# Changing a minibinder against the submandibular double-headed protease inhibitor

The target is the double-headed protease inhibitor of the submandibular gland, from placental mammals.

Target sequence: ASPPEVNCSQYNRKGSGIACSKQLKPICGIDHKTYSNECMFCLLNQNKQFQIRKLYDDKCQIECTNYSAICTMEYFPLCGSDGKVYSNKCSFCNEVVKRRGTLFLAKYGQCK

Starting binder sequence: MSEEERRLMEEFKELLRFLEFPKESLDERFVNEILKAESIEELFRIFRKYKDKLKKEDPESYDFFEFMFEQLERRR

All structures and binding outcomes here come from computed models of the interface, not from measurements.

## L19I/S61Q

The first mutant of the binder, L19I/S61Q, is predicted to bind worse than the starting design. Binder L19 sits in a loop against target C20 and M40, while S61, in the binder's helix 4, hydrogen bonds to target K22. Isoleucine branches closer to the backbone than leucine, and glutamine is longer than serine, so either could disturb the fit. The mutant cannot be placed reliably on the target, leaving its new contacts unknown.

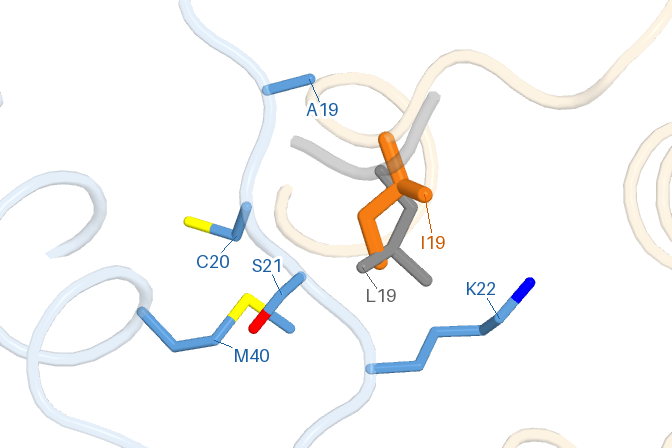
L19I laid onto the earlier pose, with the old side chain gray, the new one orange and target residues, including C20 and M40, blue. Here and below, any dashes link polar atoms that lie close in one sampled model; the text counts only contacts that most of the models share.

## F64S/F67Y

With F64S/F67Y, computed binding goes down. Both phenylalanines belong to binder helix 4: F64 lies against target K22, L24, S36 and M40, and F67 against target L24, P26, T34 and S36. Serine removes a ring from this patch, and tyrosine adds a hydroxyl that needs water or a polar partner. Either may be costly, but no dependable model of the complex emerges.

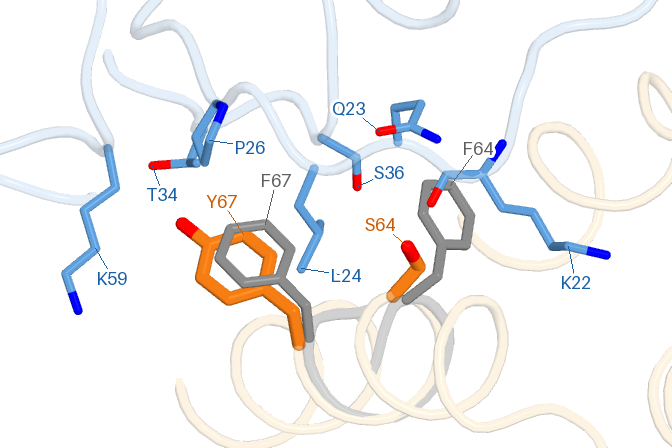
F64S/F67Y laid onto the earlier pose, near target K22, L24, P26, T34 and S36.

## L19T/F64E

L19T/F64E is expected to reduce affinity. The binder's loop leucine and helix 4 phenylalanine both touch target M40, and here they give way to a small polar residue and a charged one. Lost nonpolar packing is a plausible cause, although the mutant's position on the target is uncertain.

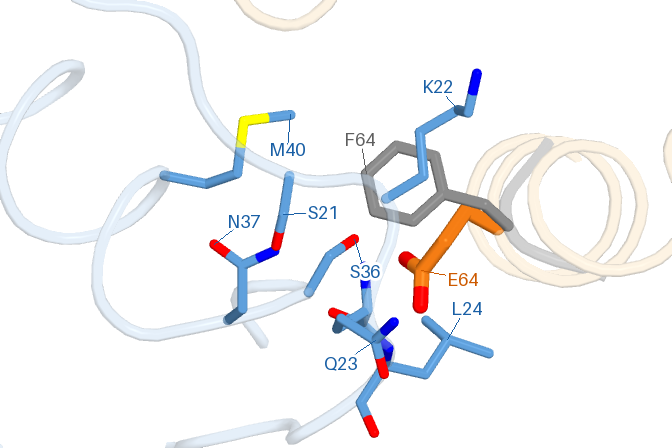
F64E superimposed on the earlier pose, beside target K22, L24, S36 and M40.

## S61A/F64Y

Predicted binding is weaker for S61A/F64Y. In binder helix 4, alanine removes the hydroxyl that bonds to target K22, while tyrosine keeps a ring and adds a hydroxyl at the position facing target S36. With no trustworthy bound structure and both changes made together, neither can be singled out.

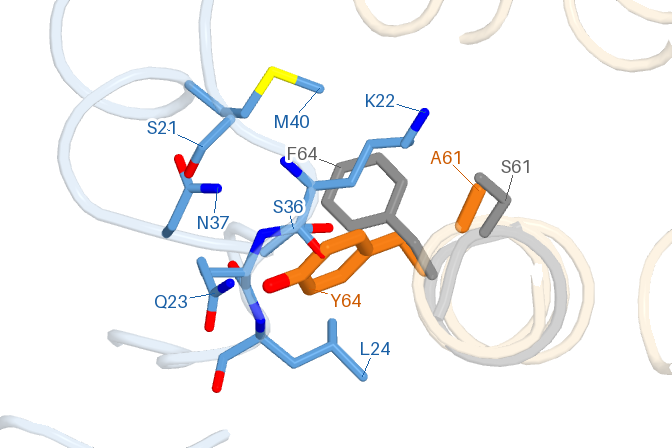
S61A/F64Y laid onto the earlier pose, with target K22, S36 and M40.

## L19Y/E20M

The loop mutant L19Y/E20M is predicted to bind worse. It puts a bulky ring where binder L19 meets target C20 and M40, and removes the charge of binder E20, which rests on target A19. Crowding or altered loop behavior could be responsible, but the modelled complex is too uncertain to tell.

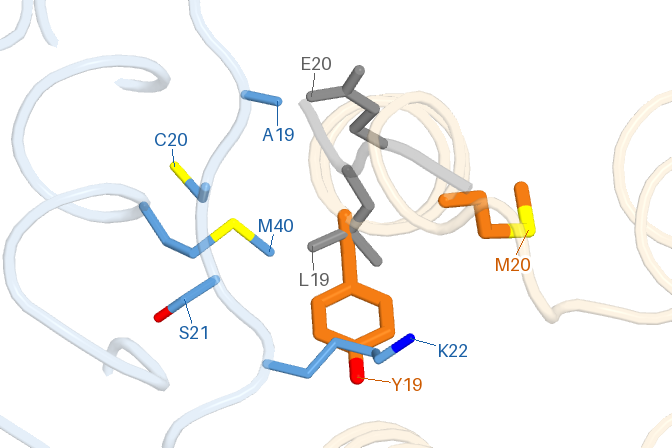
L19Y/E20M superimposed on the earlier pose, near target A19, C20 and M40.

## E4D/E60D

E4D/E60D leaves computed binding about the same. Each change keeps a negative charge and shortens the side chain by a carbon. In binder helix 1, position 4 goes from packing against target N66 to grazing it, and in helix 4, position 60 loses its faint contact with target K22 and Q23. These contacts seem to matter little. The starting design remains the best design so far.

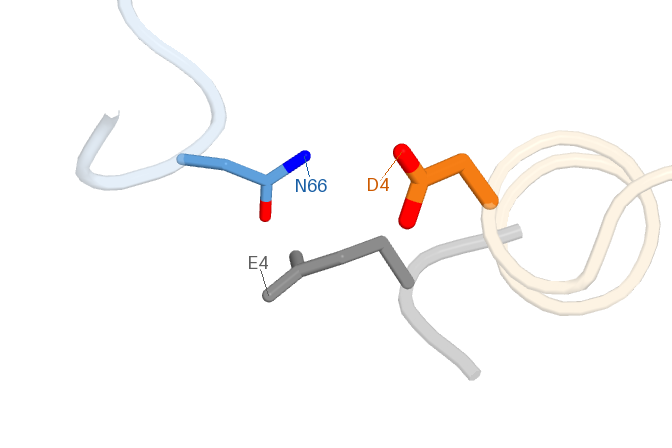
E4D beside target N66.

## F64H

Predicted binding is essentially unchanged by F64H. Histidine at this helix 4 position gives up packing with target L24 and M40, but hydrogen bonds to target S36 and the backbone of K22. Elsewhere, binder D58 gains a salt bridge to target K22, while binder E11 loses its bridge to target K33. The gains appear to balance the losses, suggesting that the site accepts a polar ring. The change is not carried forward.

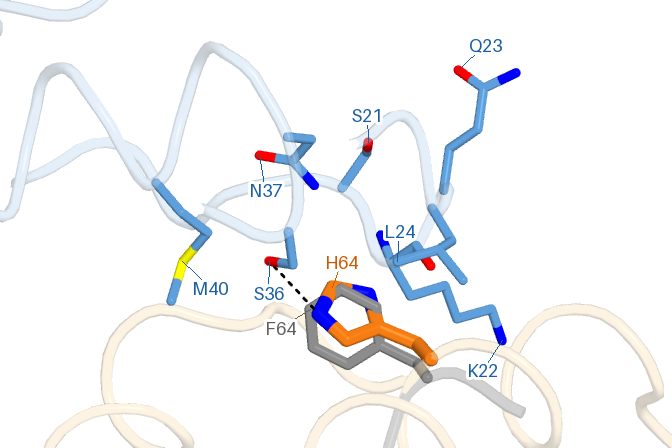
F64H among target K22, L24, S36 and M40.

## L15F/F67A

Computed binding goes down with L15F/F67A. Binder L15, in helix 1, contacts target M40 and L44, where phenylalanine would need more room. Alanine at binder position 67 removes the ring that covers target L24 and P26. Either could explain the decline, and the mutant has no reliable placement to help separate them.

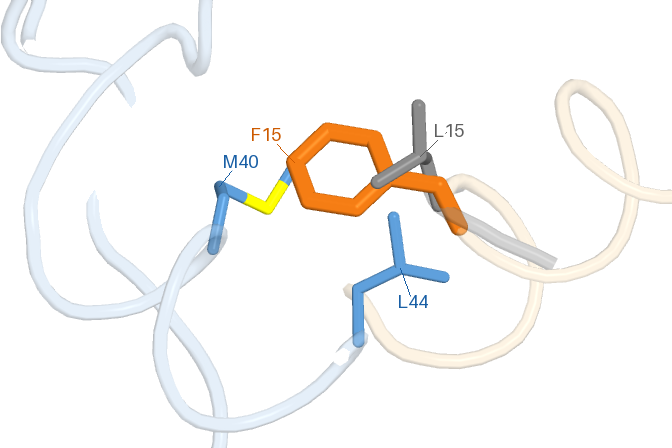
L15F laid onto the earlier pose, next to target M40 and L44.

## F18L/S61Y

The pair F18L/S61Y is expected to reduce affinity. Binder F18, in the loop, rests on target L43 and L44 and forms a backbone hydrogen bond with target C20. Leucine offers those leucines less surface, while tyrosine at binder position 61 adds bulk beside target K22. These remain possible causes, since the new contacts cannot be established.

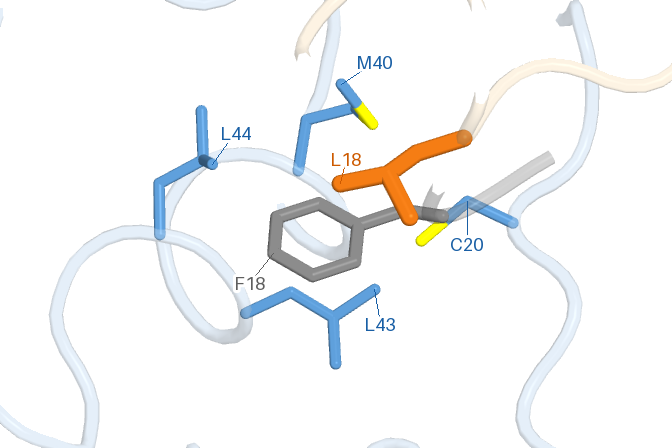
F18L with target C20, M40, L43 and L44.

## F64I

On its own, F64I is predicted to bind worse, and it yields no convincing bound arrangement. Isoleucine is hydrophobic like phenylalanine, yet fares worse than histidine. This suggests that a flat ring suits the space between target K22 and S36, and that hydrophobicity alone is insufficient. The starting design is still the best design so far.

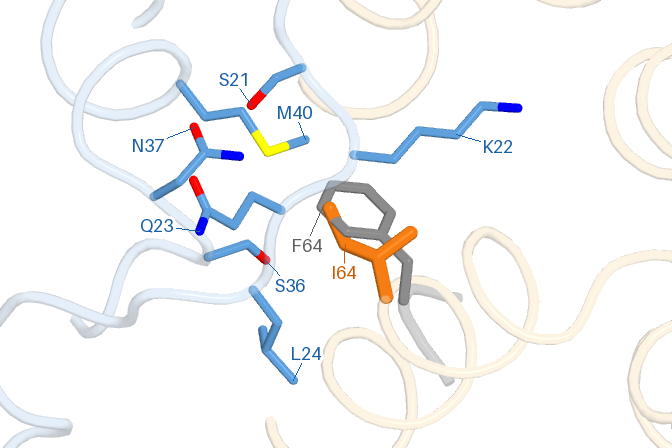
F64I near target K22, L24, S36 and M40.

## E4R/D63R

With E4R/D63R, computed binding goes up. Direct contacts do not explain it: binder R4, in helix 1, trades packing on target N66 for a glancing touch of T65, and binder R63, in helix 4, only brushes target L24, as aspartate does.

Elsewhere, binder E11 gains a hydrogen bond to target N66, and binder R74 gains backbone-mediated bonds with target Q61 and K89, while binder S61 loses its bond to target K22. Reversing these charges on an acidic binder may shift how its helices settle, though neither change can take the credit alone. This mutant becomes the best design so far.

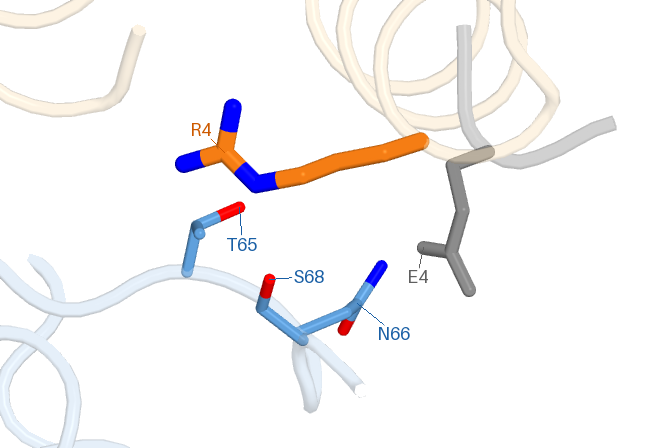
E4R near target T65, N66 and S68.

## E20I

Adding E20I makes predicted binding far weaker. The binder's loop glutamate lies against target A19, and with isoleucine there the complex is no longer modelled with confidence. That modest contact hardly accounts for so large a drop. The loop may depend on the charge, or may take its shape less easily with a branch close to the backbone.

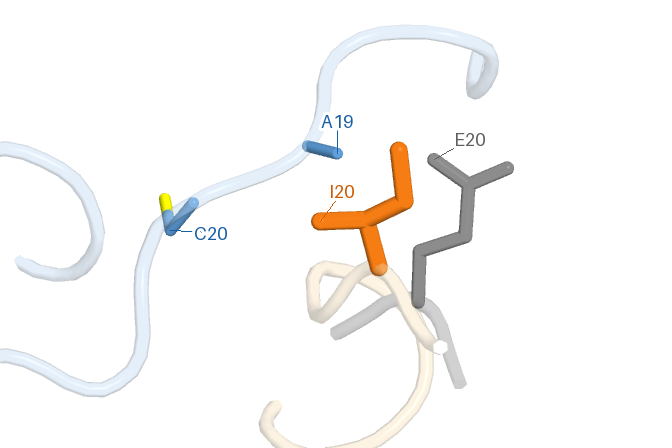
E20I beside target A19 and C20.

## E20M

E20M is expected to reduce affinity, and likewise leaves the binder without a reliable placement. Methionine is flexible and unbranched, so branching cannot be the whole explanation at this position. Both replacements are nonpolar, which suggests a preference for a charged or polar side chain next to target A19. Binder E20 stays.

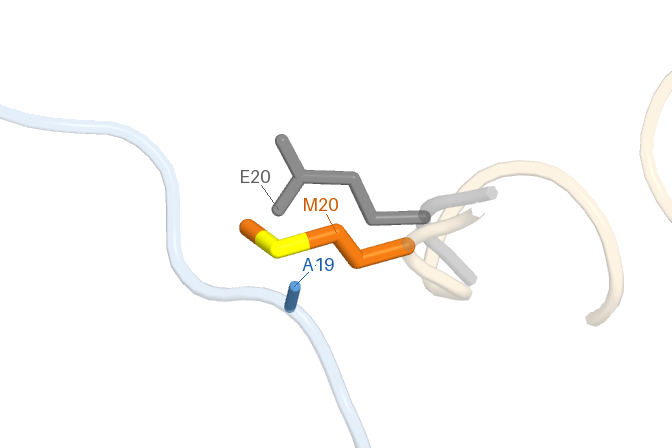
E20M beside target A19.

## L15M

L15M is predicted to bind better. Leucine at this helix 1 position touches target M40 and L44, whereas methionine keeps only L44, so added contacts do not explain the gain. Perhaps the slimmer, more flexible chain lets the helix sit more comfortably. The best design so far now carries E4R/L15M/D63R.

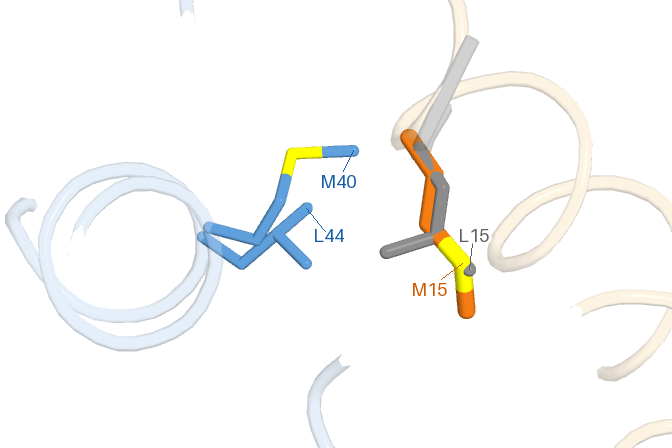
L15M with target M40 and L44.

## M15D/F64Y

Predicted binding is stronger with M15D/F64Y. Binder position 15 leaves target L44 and, as aspartate, forms a salt bridge with target K33, against which binder E11 now packs. Binder Y64 loses contact with target M40, but keeps its ring against target K22 and S36 and adds a hydrogen bond to S36. The backbone of binder E20 also pairs with that of target C20.

Both new side chains find polar partners, which may outweigh the lost packing, but their shares are unknown. The contrast with S61A/F64Y shows why a change should not be judged from a single pairing. Both changes join the best design so far.

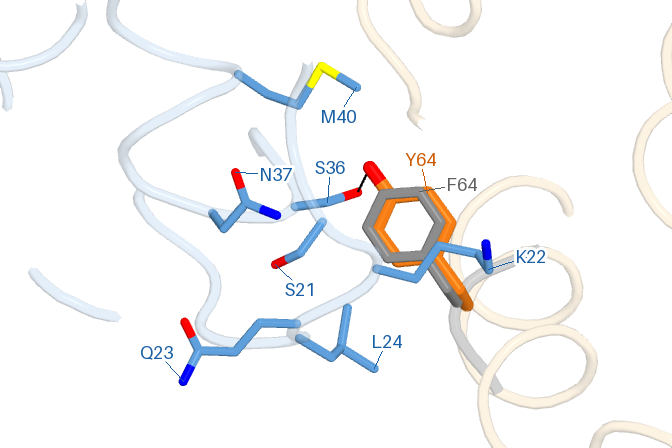
F64Y among target K22, S36 and M40.

## E14L/M68L

E14L/M68L is predicted to bind worse. Binder L14, in helix 1, packs against target L44, which glutamate only skims, and position 68 in helix 4 stays in marginal contact with target S36. However, binder D15 loses its salt bridge to target K33, and binder E11 its packing there. The added hydrophobic contact seems not to repay these losses, and neither change is kept.

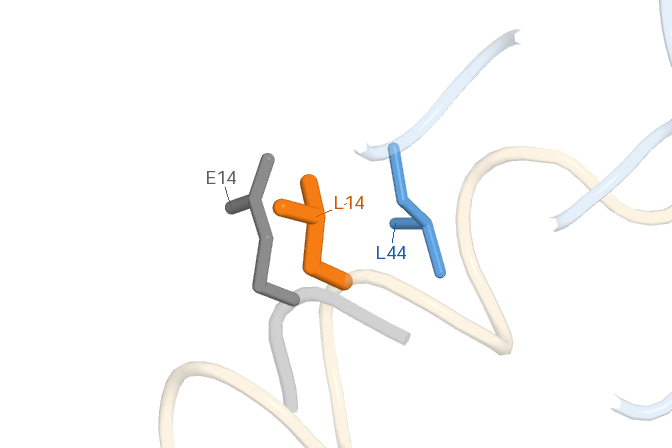
E14L next to target L44.

## F18H/F47W

For F18H/F47W, computed binding goes down. Binder H18 retains the loop's backbone bond to target C20 and its packing with M40 and L43, but no longer reaches target L44. Binder R74 also loses its bonds to target Q61 and K89. A smaller, polar ring probably suits the nonpolar patch less well. Binder position 47, in helix 3, makes no lasting target contact either way, though tryptophan could affect the fold.

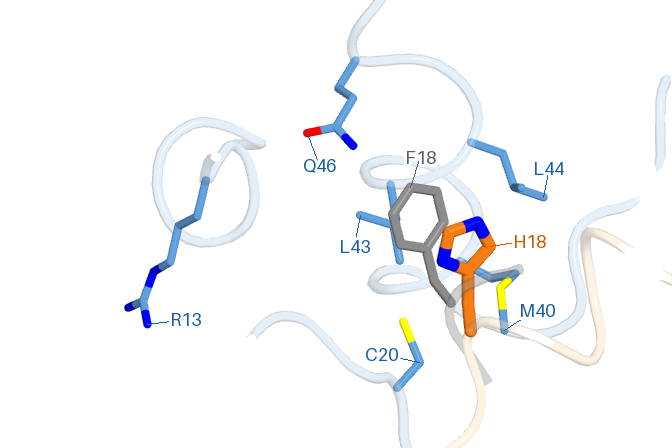
F18H near target C20, M40, L43 and L44.

## F18I/R75K

F18I/R75K is expected to reduce affinity. Binder I18 keeps the backbone bond to target C20 but loses target L43. In helix 4, binder R75 forms a salt bridge with target E63 and a hydrogen bond to the backbone of target T34, whereas lysine merely rests against E63. The bridge from binder D15 to target K33 also disappears. Arginine's broad tip may link partners that lysine cannot, although either change could drive the result.

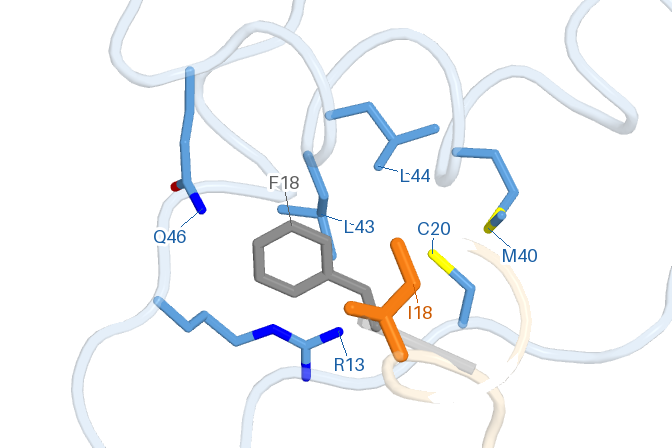
F18I near target C20, M40, L43 and L44.

## E66R

Computed binding holds about level with E66R. Neither side chain at this position in binder helix 4 makes sustained contact with the target. Extra positive charge is apparently not enough by itself, and the change is not kept.

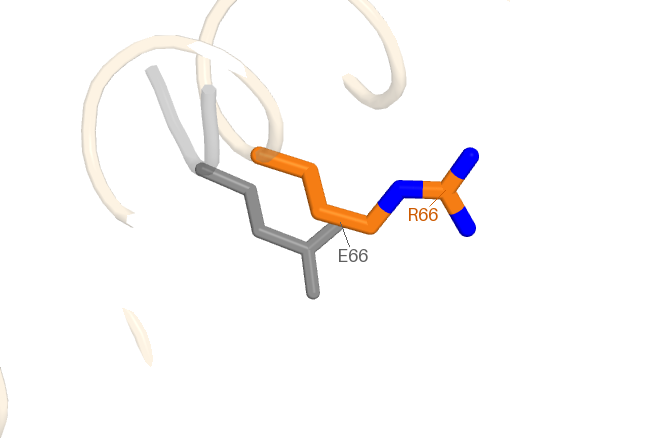
E66R, with no target residue close enough to be drawn.

## E4R/L15D/D63R/F64Y

The best design overall carries E4R/L15D/D63R/F64Y, with position 15 reaching aspartate by way of methionine. It is predicted to bind far better than the starting design, and its interface is modelled with moderate confidence.

Final binder sequence: MSERERRLMEEFKEDLRFLEFPKESLDERFVNEILKAESIEELFRIFRKYKDKLKKEDPESYRYFEFMFEQLERRR

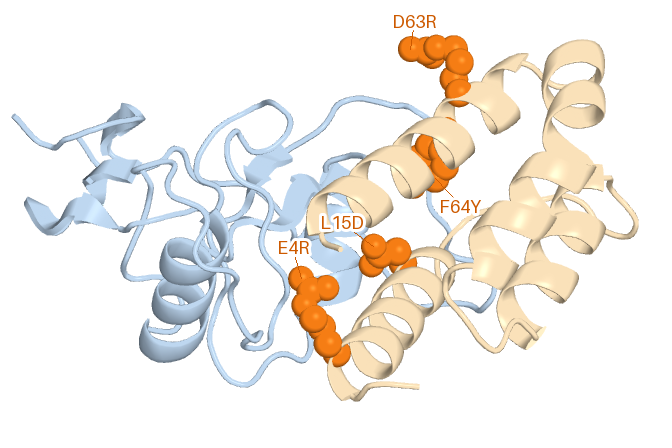
The whole final complex, with the target pale blue, the binder pale orange and the side chains of E4R/L15D/D63R/F64Y as orange spheres.

## What this target wants from a binder

The predictions favor a binder loop that pairs its backbone with target C20, lays F18 across target M40, L43 and L44, and holds L19 against M40. They also favor glutamate at binder position 20, where both nonpolar replacements weaken computed binding. The case for F18 and L19 is less direct, because they are only ever changed alongside another residue.

Along binder helix 4, the preference is for a ring at position 64, between target K22 and S36, where tyrosine can also form a hydrogen bond. The best design keeps binder F67 over target L24 and P26, and binder R74 and R75 engage target E63 and nearby backbone. Acidic side chains meet the target's lysines: binder E11 and D15 pair with K33, and binder D27 with K22. In the final model, binder R4, R7 and L8 also contact target Y67, although the arginines at binder positions 4 and 63 are supported only as a pair.

The predictions argue most clearly against nonpolar side chains at binder position 20 and against giving up the ring at 64. More tentatively, they discourage shrinking binder F18 or F67, replacing binder R75 with lysine, and adding hydrophobic contact at the expense of the salt bridge to target K33.